# Varying an antibody against a helix-turn-helix protein

A lysine near the end of a helix marked the site on the target, an HTH cro/C1-type domain-containing protein from Bacillales. In the starting model, three aspartates of an antibody Fv gathered around it. All structures here were predicted, and the binding outcomes were computed from them rather than measured.

Target sequence: MENMQLAQRIRAFRKLKGFTQQELAEKSGVSLALLGAVERGNRRADEQMLTKIAQCLGISLAELKSDL

Starting Fv: VH: EVQLVESGGGLVQPGGSLRLSCAASGFRFSLFTMNWVRQAPGKGLEWVGEIKNEFLNYTTHYAESVKGRFTISRDDSKNSLYLQMNSLKTEDTAVYYCARQVSRYLVALGLDSGEDPWGQGTTVTVSS VL: DIVMTQTPLSLSVTPGQPASISCKSSQSVLDSDGDNLLNWVLQKPGQSPQRLIYEATYRLSGVPDRFSGSGSGTDFTLKISRVEAEDVGVYYCMQTLTPSTFGQGTKLEIK

In silico complex, binder last:
């Protein structure tokens, strides 16, 4: 599923950049519960959330969503 | 081809110093945590320490047996990993290997093809 | 430090027969995302180490499918479905929650 592929990419970039879920949630302003649910594929991330995550990770939104 | 090549080993007296190098090629070195692993003659493998990537501010961690005496550093512009060994002891005699992190997330992002390079190692002998 | 305990420490196998090596850790090797940071490393006689399995179950590129890893948390197993002469060497489990630690090794020989 597209949602699951994006969830995997979010987690992969987070781990590459060395963030725990808690650290990324704190730095991006996204709640820990929501970030966790998105990374598990249980919730859809909207564009605003993805923009915050990408900015915190130091990558473009397009790179985060790439190859879907 | 993904490669790691260790160098700088030799014979040194107790209390001496030695600097080992590891030259990396064929992969994006700057993205990987790098490790030093050693093997004393006739013994098993022992982790020496690690240095994280730039995103983790090159943070280092060491085995207790070498802490305070060994320093790991890296130069990403030269694809090189280093081990500075000071106050050497006879128990530091070993073959020293560099090794890189492996992670399915690096594979998933297309940054690693699932290879596991180890070099031939470089031998350090600490003897009077 | 997490202590890694391997059993058996030595194993002698007839070619074509299966082999199984156990690795138990003193603490969980799960990271905060639920990934098992457990590796299996082979050192053949006179050679550098080579990683066979990472994250408990994933084979590195070029590793034959007769090698499989299983387990989670504190209990892990490496299985070789049909041992071949080229499989001779010492097998180490290694956990990579910092600080990383190795098991004592299991020497595999052919009868």
């Amino acid at each position: 599923m597209e949602n699951m592929q994006l969830a995997q990419r979010i987690r992969a970039f987070r781990k590459l950049k060395g963030f725990t879920q808690q650290e990324l949630a704190e730095k991006s302003g996204v709640s820990l519960a929501l970030l966790g649910a998105v990374e598990r594929g249980n919730r859809r991330a909207d564009e605003q959330m993805l923009t915050k995550i990408a900015q915190c990770l130091g990558i473009s939104l397009a790179e985060l969503k790439s190859d879907l | 081809e993904v490669q790691l090549v260790e160098s700088g080993g030799g014979l040194v007296q107790p209390g001496g110093s030695l600097r080992l190098s590891c030259a990396a090629s064929g992969f994006r070195f700057s993205l990987f945590t790098m490790n030093w692993v050693r093997q004393a003659p006739g013994k098993g493998l022992e982790w020496v320490g690690e240095i994280k990537n730039e995103f983790l501010n090159y943070t280092t961690h060491y085995a207790e047996s070498v802490k305070g005496r060994f320093t790991i550093s890296r130069d990403d512009s030269k694809n090189s990993l280093y081990l500075q060994m000071n106050s050497l002891k006879t128990e530091d005699t070993a073959v020293y290997y560099c090794a890189r992190q492996v992670s399915r997330y690096l594979v998933a992002l297309g940054l690693d093809s699932g290879e596991d390079p180890w070099g031939q190692g470089t031998t350090v002998t600490v003897s009077s | 430090d997490i202590v890694m305990t391997q059993t058996p420490l030595s194993l002698s196998v007839t070619p074509g027969q299966p082999a199984s090596i156990s690795c138990k850790s003193s603490q969980s090797v799960l990271d905060s995302d639920g990934d098992n940071l457990l590796n299996w490393v082979l050192q053949k006689p006179g050679q550098s180490p080579q990683r066979l399995i990472y994250e408990a179950t994933y084979r590195l590129s070029g590793v034959p499918d007769r090698f499989s890893g299983s387990g989670s948390g504190t209990d892990f197993t490496l299985k070789i479905s049909r041992v071949e002469a080229e499989d001779v060497g010492v097998y180490y489990c290694m956990q990579t929650l910092t600080p990383s630690t190795f098991g004592q090794g299991t020497k595999l020989e052919i009868k």

Antibody residues carry the prefix VH or VL and are numbered sequentially along each chain; unprefixed residues belong to the target. The lysine, K15, formed salt bridges with VL D31, VL D33 and VL D35 in CDR-L1. CDR-H3 lay along the same helix, while CDR-H2 covered its end, where VH N53 hydrogen-bonded to the backbone of L16.

Each mutant was made from the running best, initially the starting Fv, and its changes were carried forward only if predicted binding improved.

## 1. VH F55W and VL D31Y

VH F55 in CDR-H2 rested against K17, and VL D31 paired with K15. When VH F55W and VL D31Y were introduced together, predicted binding held steady, and neither was kept.

The tryptophan reached both L16 and K17. The tyrosine only grazed K15, which gained a backbone hydrogen bond with VL S32. Gains and losses may have cancelled.

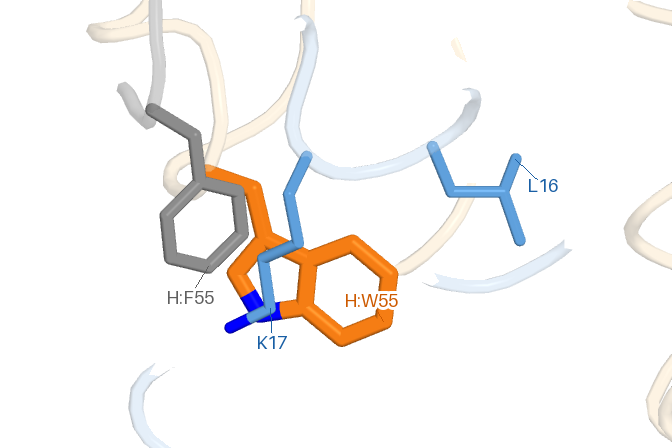
VH F55W is shown with the old side chain gray, the new one orange, and target L16 and K17 blue. These views use one predicted model apiece and draw its polar contacts as dashes; the discussion ignores those that don't recur across predictions.

## 2. VH L109Y

VH L109 in CDR-H3 sat on a nonpolar patch formed by A12, F13 and L16. Grafting VH L109Y onto the running best loosened its predicted grip.

The pose shifted, and the tyrosine lay against Q5 and Q8, hydrogen-bonding to the latter. The patch probably accommodated leucine better than a long ring with a polar tip.

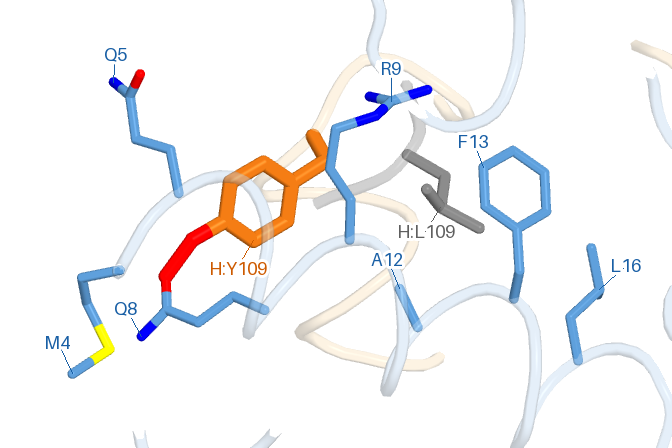
VH L109Y is shown with Q5, Q8, A12, F13 and L16.

## 3. VH Y105W and VL D33N

VH Y105 in CDR-H3 lay across R11, A12 and K15, while VL D33 formed salt bridges with R14 and K15 near the like-charged E39. With VH Y105W and VL D33N, computed binding came out far weaker than for the running best.

The antibody could not be placed reliably, so no new contacts could be read. The larger ring, the lost charge or both could have been responsible.

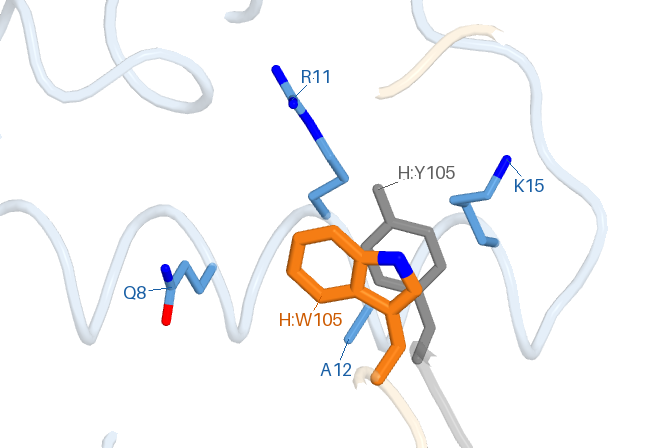
VH Y105W is shown with Q8, R11, A12 and K15.

## 4. VH L56F

VH L56 in CDR-H2 touched G18, in the loop just beyond the helix. The predicted outcome of VH L56F was an improvement, and this mutant became the running best.

Phenylalanine kept the G18 contact, although VL D35 lost its salt bridge to K15. Glycine leaves its backbone exposed, and a flat ring may have covered that surface better than a branched chain.

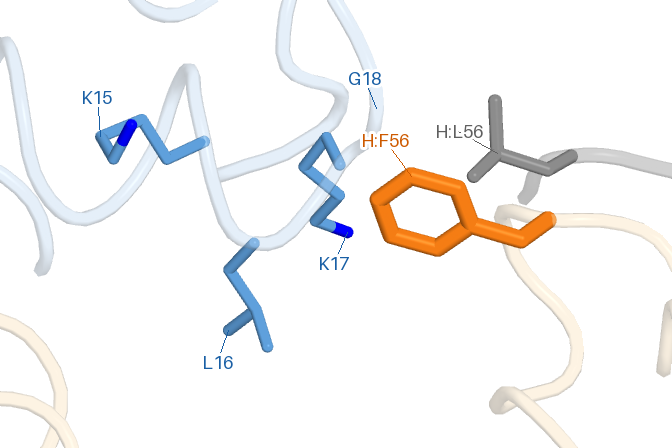
VH L56F appears beside K15, L16, K17 and G18.

## 5. VL D31G

VL D31 supplied one of the remaining salt bridges to K15. When VL D31G was introduced, predicted binding declined sharply.

Glycine made no lasting contact with the target. Lost charge was probably only part of the cost, since tyrosine had been tolerated here in mutant 1, albeit alongside another change. Glycine may also have made CDR-L1 too flexible.

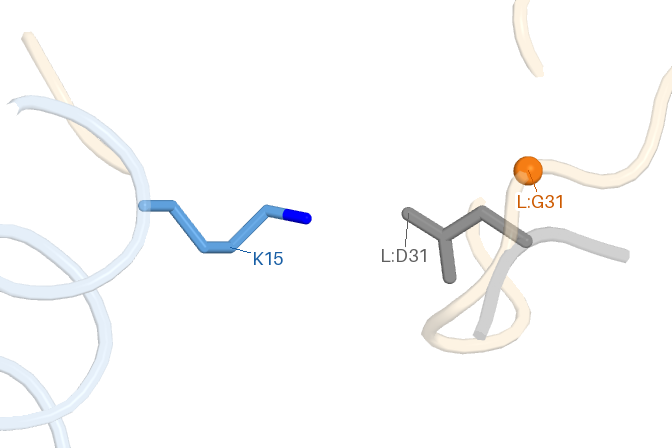
VL D31G appears beside K15.

## 6. VH F56Y

VH F56 lay over G18. Grafting VH F56Y onto the running best improved its modelled grip, and the change was carried forward.

The ring stayed on G18, and the residue gained a hydrogen bond to the backbone of K15. Carbonyls in the last turn of a helix often lack partners within it, so the added hydroxyl plausibly satisfied one.

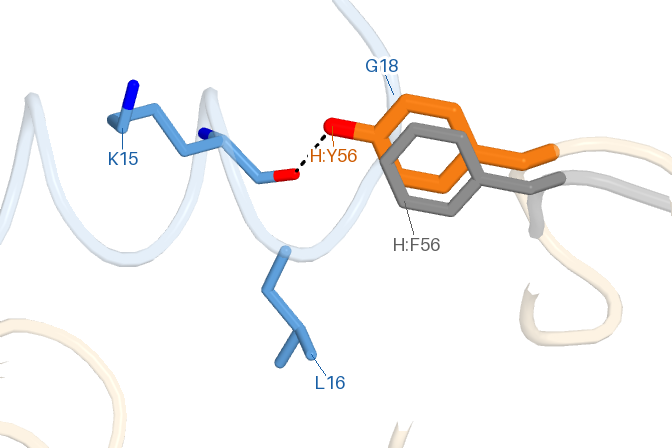
VH F56Y is drawn with K15, L16 and G18.

## 7. VH Y56R and VH S113N

VH Y56 engaged G18 and the K15 backbone, whereas VH S113 in CDR-H3 had no stable target contact. With VH Y56R and VH S113N, predicted binding came out weaker than for the running best.

Arginine touched G18 but lacked the hydrogen bond, and VH L109 slipped off L16. The asparagine also stayed clear of the target, making arginine the likelier cause.

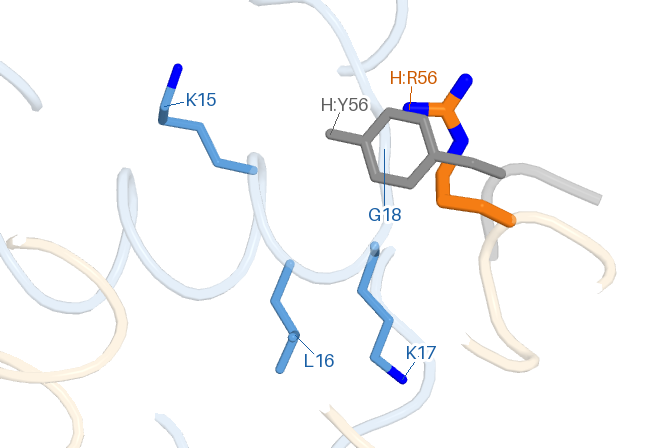
VH Y56R is drawn with K15, L16, K17 and G18.

## 8. VH R28T

VH R28 in CDR-H1 made no persistent contact with the target. The computed outcome of VH R28T was essentially no difference in engagement, so the running best stood.

Threonine found no partner either, as suited a position outside the interface.

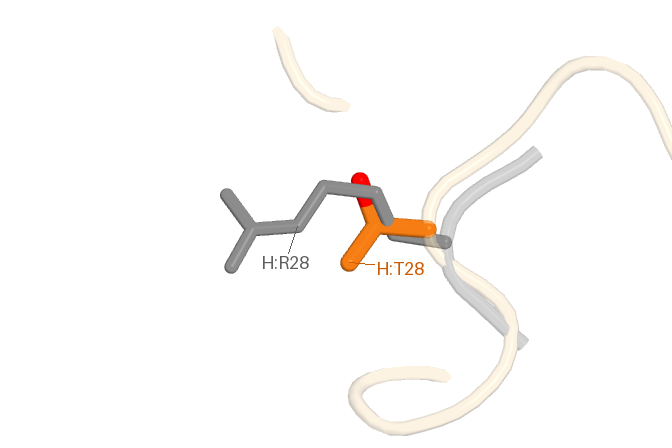
VH R28T is shown with no target residue near enough to draw.

## 9. VH F55M

The ring of VH F55 leaned on K17. When VH F55M was introduced, predicted binding fell steeply.

Methionine still touched K17, so the contacts did not explain the loss. One possibility was that a rigid ring supported the hydrocarbon stem of the lysine better than a flexible chain did.

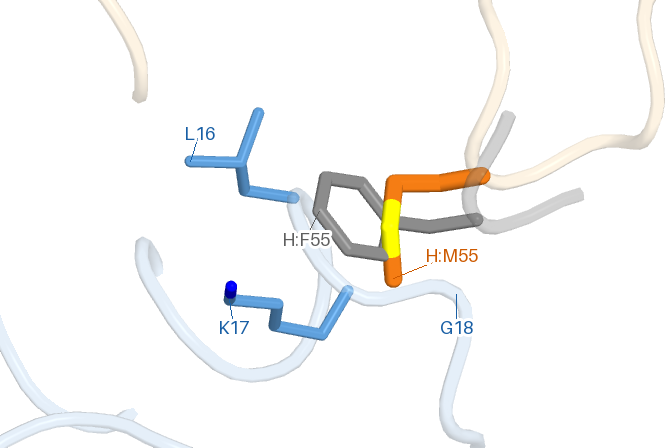
VH F55M is shown with L16, K17 and G18.

## 10. VH Y56Q and VH Y105Q

VH Y56 met G18 and the K15 backbone, and VH Y105 spanned R11, A12 and K15. Grafting VH Y56Q and VH Y105Q onto the running best greatly loosened its predicted grip.

VH Q56 kept G18 without the hydrogen bond, and VH Q105 no longer reached R11. A restored salt bridge from VL D35 to K15 did not compensate. Both missing rings may have mattered, in unknown proportions.

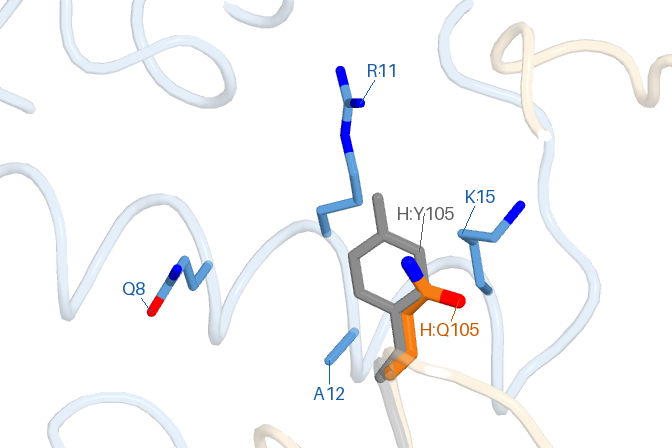
VH Y105Q appears beside Q8, R11, A12 and K15.

## 11. VH Y105N

VH Y105 covered the small A12 and its long neighbours R11 and K15. With VH Y105N alone, modelled binding came out far weaker than for the running best.

Asparagine reached only A12, and new contacts elsewhere, including VH L31 with L16, did not offset the loss. Bridging the two basic side chains apparently required the length and breadth of tyrosine.

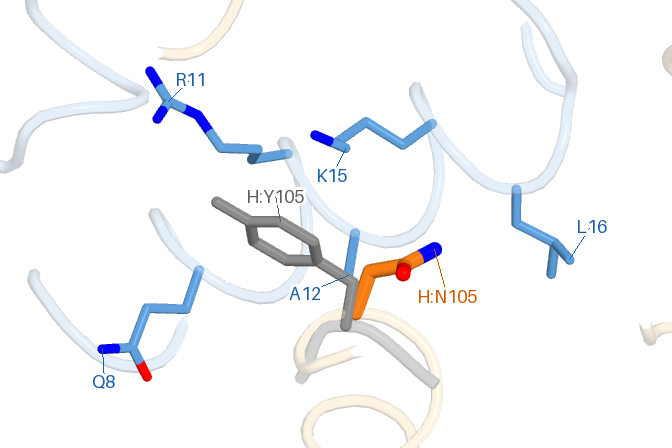
VH Y105N is drawn with Q8, R11, A12, K15 and L16.

## 12. VH F55Y

VH F55 had K17 as its partner. The predicted outcome of VH F55Y was about the same engagement as before, and phenylalanine was retained.

Tyrosine rested on K17 in the same way. The shared ring presumably did the work, since the hydroxyl gained no hydrogen bond to the target here.

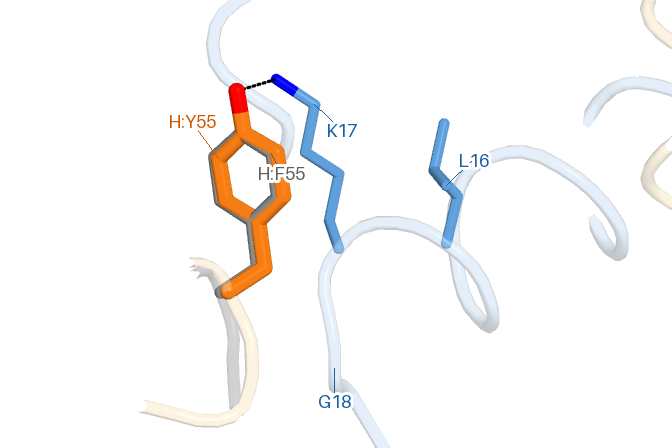
VH F55Y appears beside L16, K17 and G18.

## 13. VH L109Y

VH L109 still occupied the patch of A12, F13 and L16, now in an antibody carrying VH Y56. When VH L109Y was introduced into this background, predicted binding declined severely.

This time tyrosine stayed on F13 and L16 but lost A12. Together with mutant 2, this suggested that the ring could not match the fit of leucine in either placement.

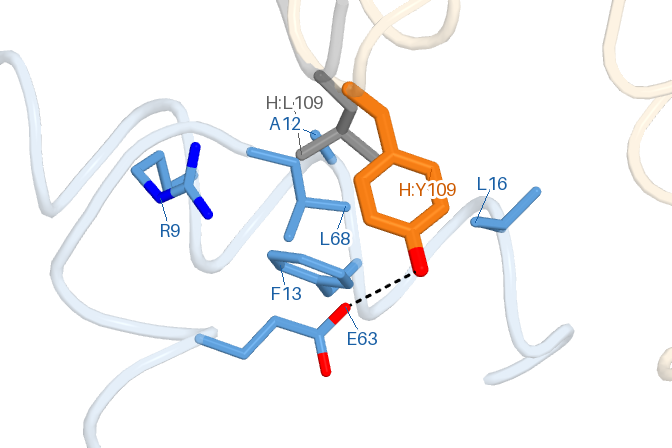
VH L109Y is shown with R9, A12, F13 and L16.

## 14. VH F55E

VH F55 offered an uncharged face to K17. Grafting VH F55E onto the running best loosened its computed grip.

Glutamate touched L16 and K17 but formed no salt bridge, so an opposite charge seemed a poor substitute for a ring. The contacts did not reveal why it cost less than methionine.

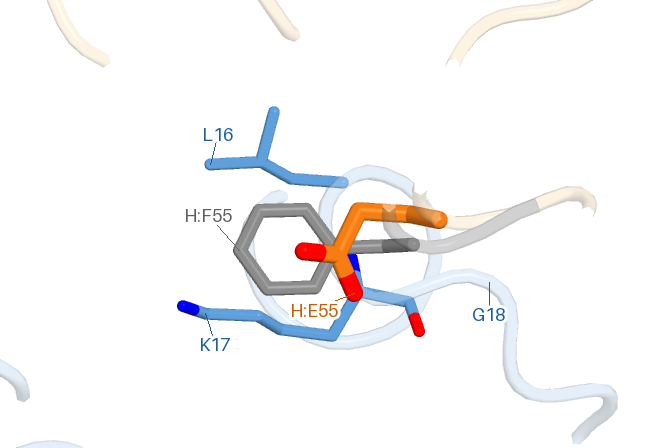
VH F55E is drawn with L16, K17 and G18.

## 15. VH Y56R

VH Y56 covered G18 and hydrogen-bonded to the K15 backbone. With VH Y56R alone, predicted binding came out weaker than for the running best.

As in mutant 7, the hydrogen bond vanished and VH L109 left L16, although VL D35 now regained K15. Arginine was thus sufficient for a loss, probably because it replaced neither the ring nor the hydroxyl.

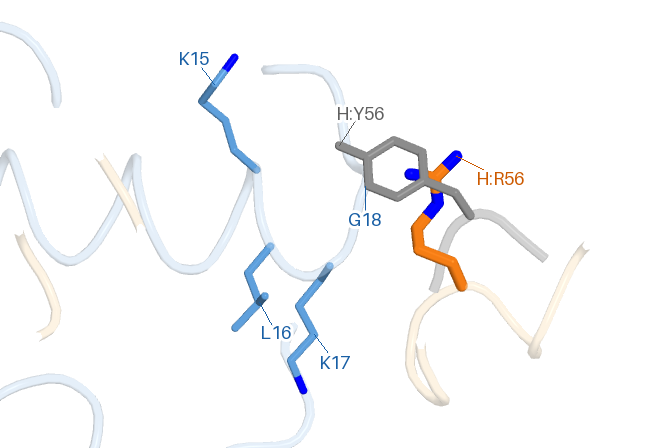
VH Y56R appears beside K15, L16, K17 and G18.

## 16. VH A108I and VH S113N

VH A108 in CDR-H3 only brushed R9, and VH S113 had no regular partner on the target. The predicted outcome of VH A108I with VH S113N was an improvement, and both entered the running best.

Isoleucine settled against Q8 and R9, while asparagine remained unengaged. Added packing along the helix was the likelier explanation, although neither change was tested alone.

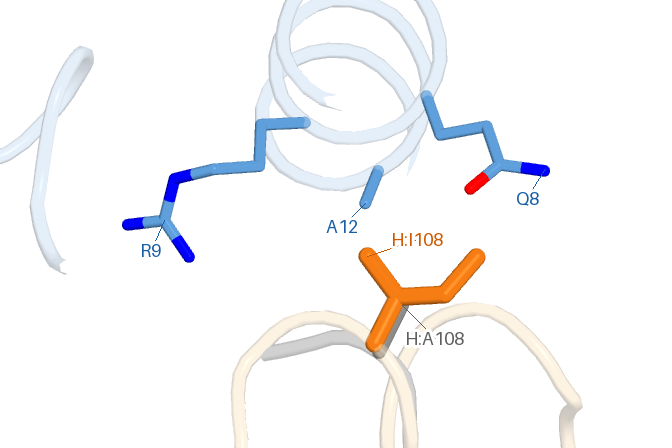
VH A108I is shown with Q8, R9 and A12.

## 17. VH Y56F and VH I108L

VH Y56 lay against K15 and G18 with its hydrogen bond intact, and VH I108 touched Q8 and R9. When VH Y56F and VH I108L were introduced, predicted binding declined, and neither was kept.

Leucine retained both partners, but phenylalanine retained only G18. Mutant 6 had isolated the benefit of the hydroxyl, so its removal probably contributed; the effect of leucine remained unresolved.

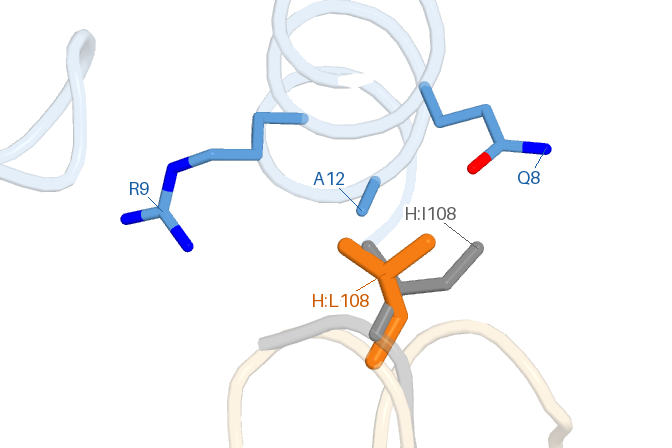
VH I108L is shown with Q8, R9 and A12.

## The resulting antibody

Mutant 16 was the best overall. It differed from the start by VH L56Y, VH A108I and VH S113N, and was predicted to bind far better, with a confidently modelled interface.

Final Fv: VH: EVQLVESGGGLVQPGGSLRLSCAASGFRFSLFTMNWVRQAPGKGLEWVGEIKNEFYNYTTHYAESVKGRFTISRDDSKNSLYLQMNSLKTEDTAVYYCARQVSRYLVILGLDNGEDPWGQGTTVTVSS VL: DIVMTQTPLSLSVTPGQPASISCKSSQSVLDSDGDNLLNWVLQKPGQSPQRLIYEATYRLSGVPDRFSGSGSGTDFTLKISRVEAEDVGVYYCMQTLTPSTFGQGTKLEIK

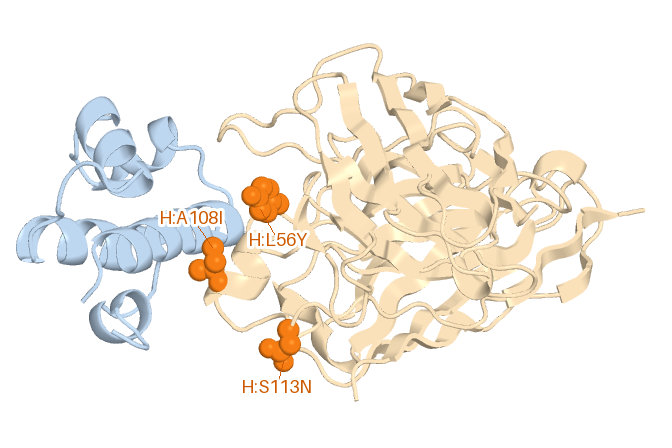
The final complex is shown with the target pale blue, the antibody pale orange, and side chains that differ from the start as orange spheres.

## What the target wanted from a binder

Along the helix, the predictions favored tyrosine at VH 105 across R11, A12 and K15, leucine at VH 109 on A12, F13 and L16, and probably a larger aliphatic residue such as isoleucine at VH 108. At the helix end, they favored phenylalanine or tyrosine at VH 55 against K17, and tyrosine at VH 56 to cover G18 and bond to the K15 backbone. The best model also retained the hydrogen bond from VH N53, which was never varied, and salt bridges from VL D31 to K15 and from VL D33 to R14 and K15.

The predictions disfavored glycine at VL 31, tyrosine at VH 109, and every nonaromatic replacement tried at VH 55, VH 56 or VH 105. This basic site was best served in the models by aspartates at its charged tips, with rings and aliphatic side chains covering the surface around them.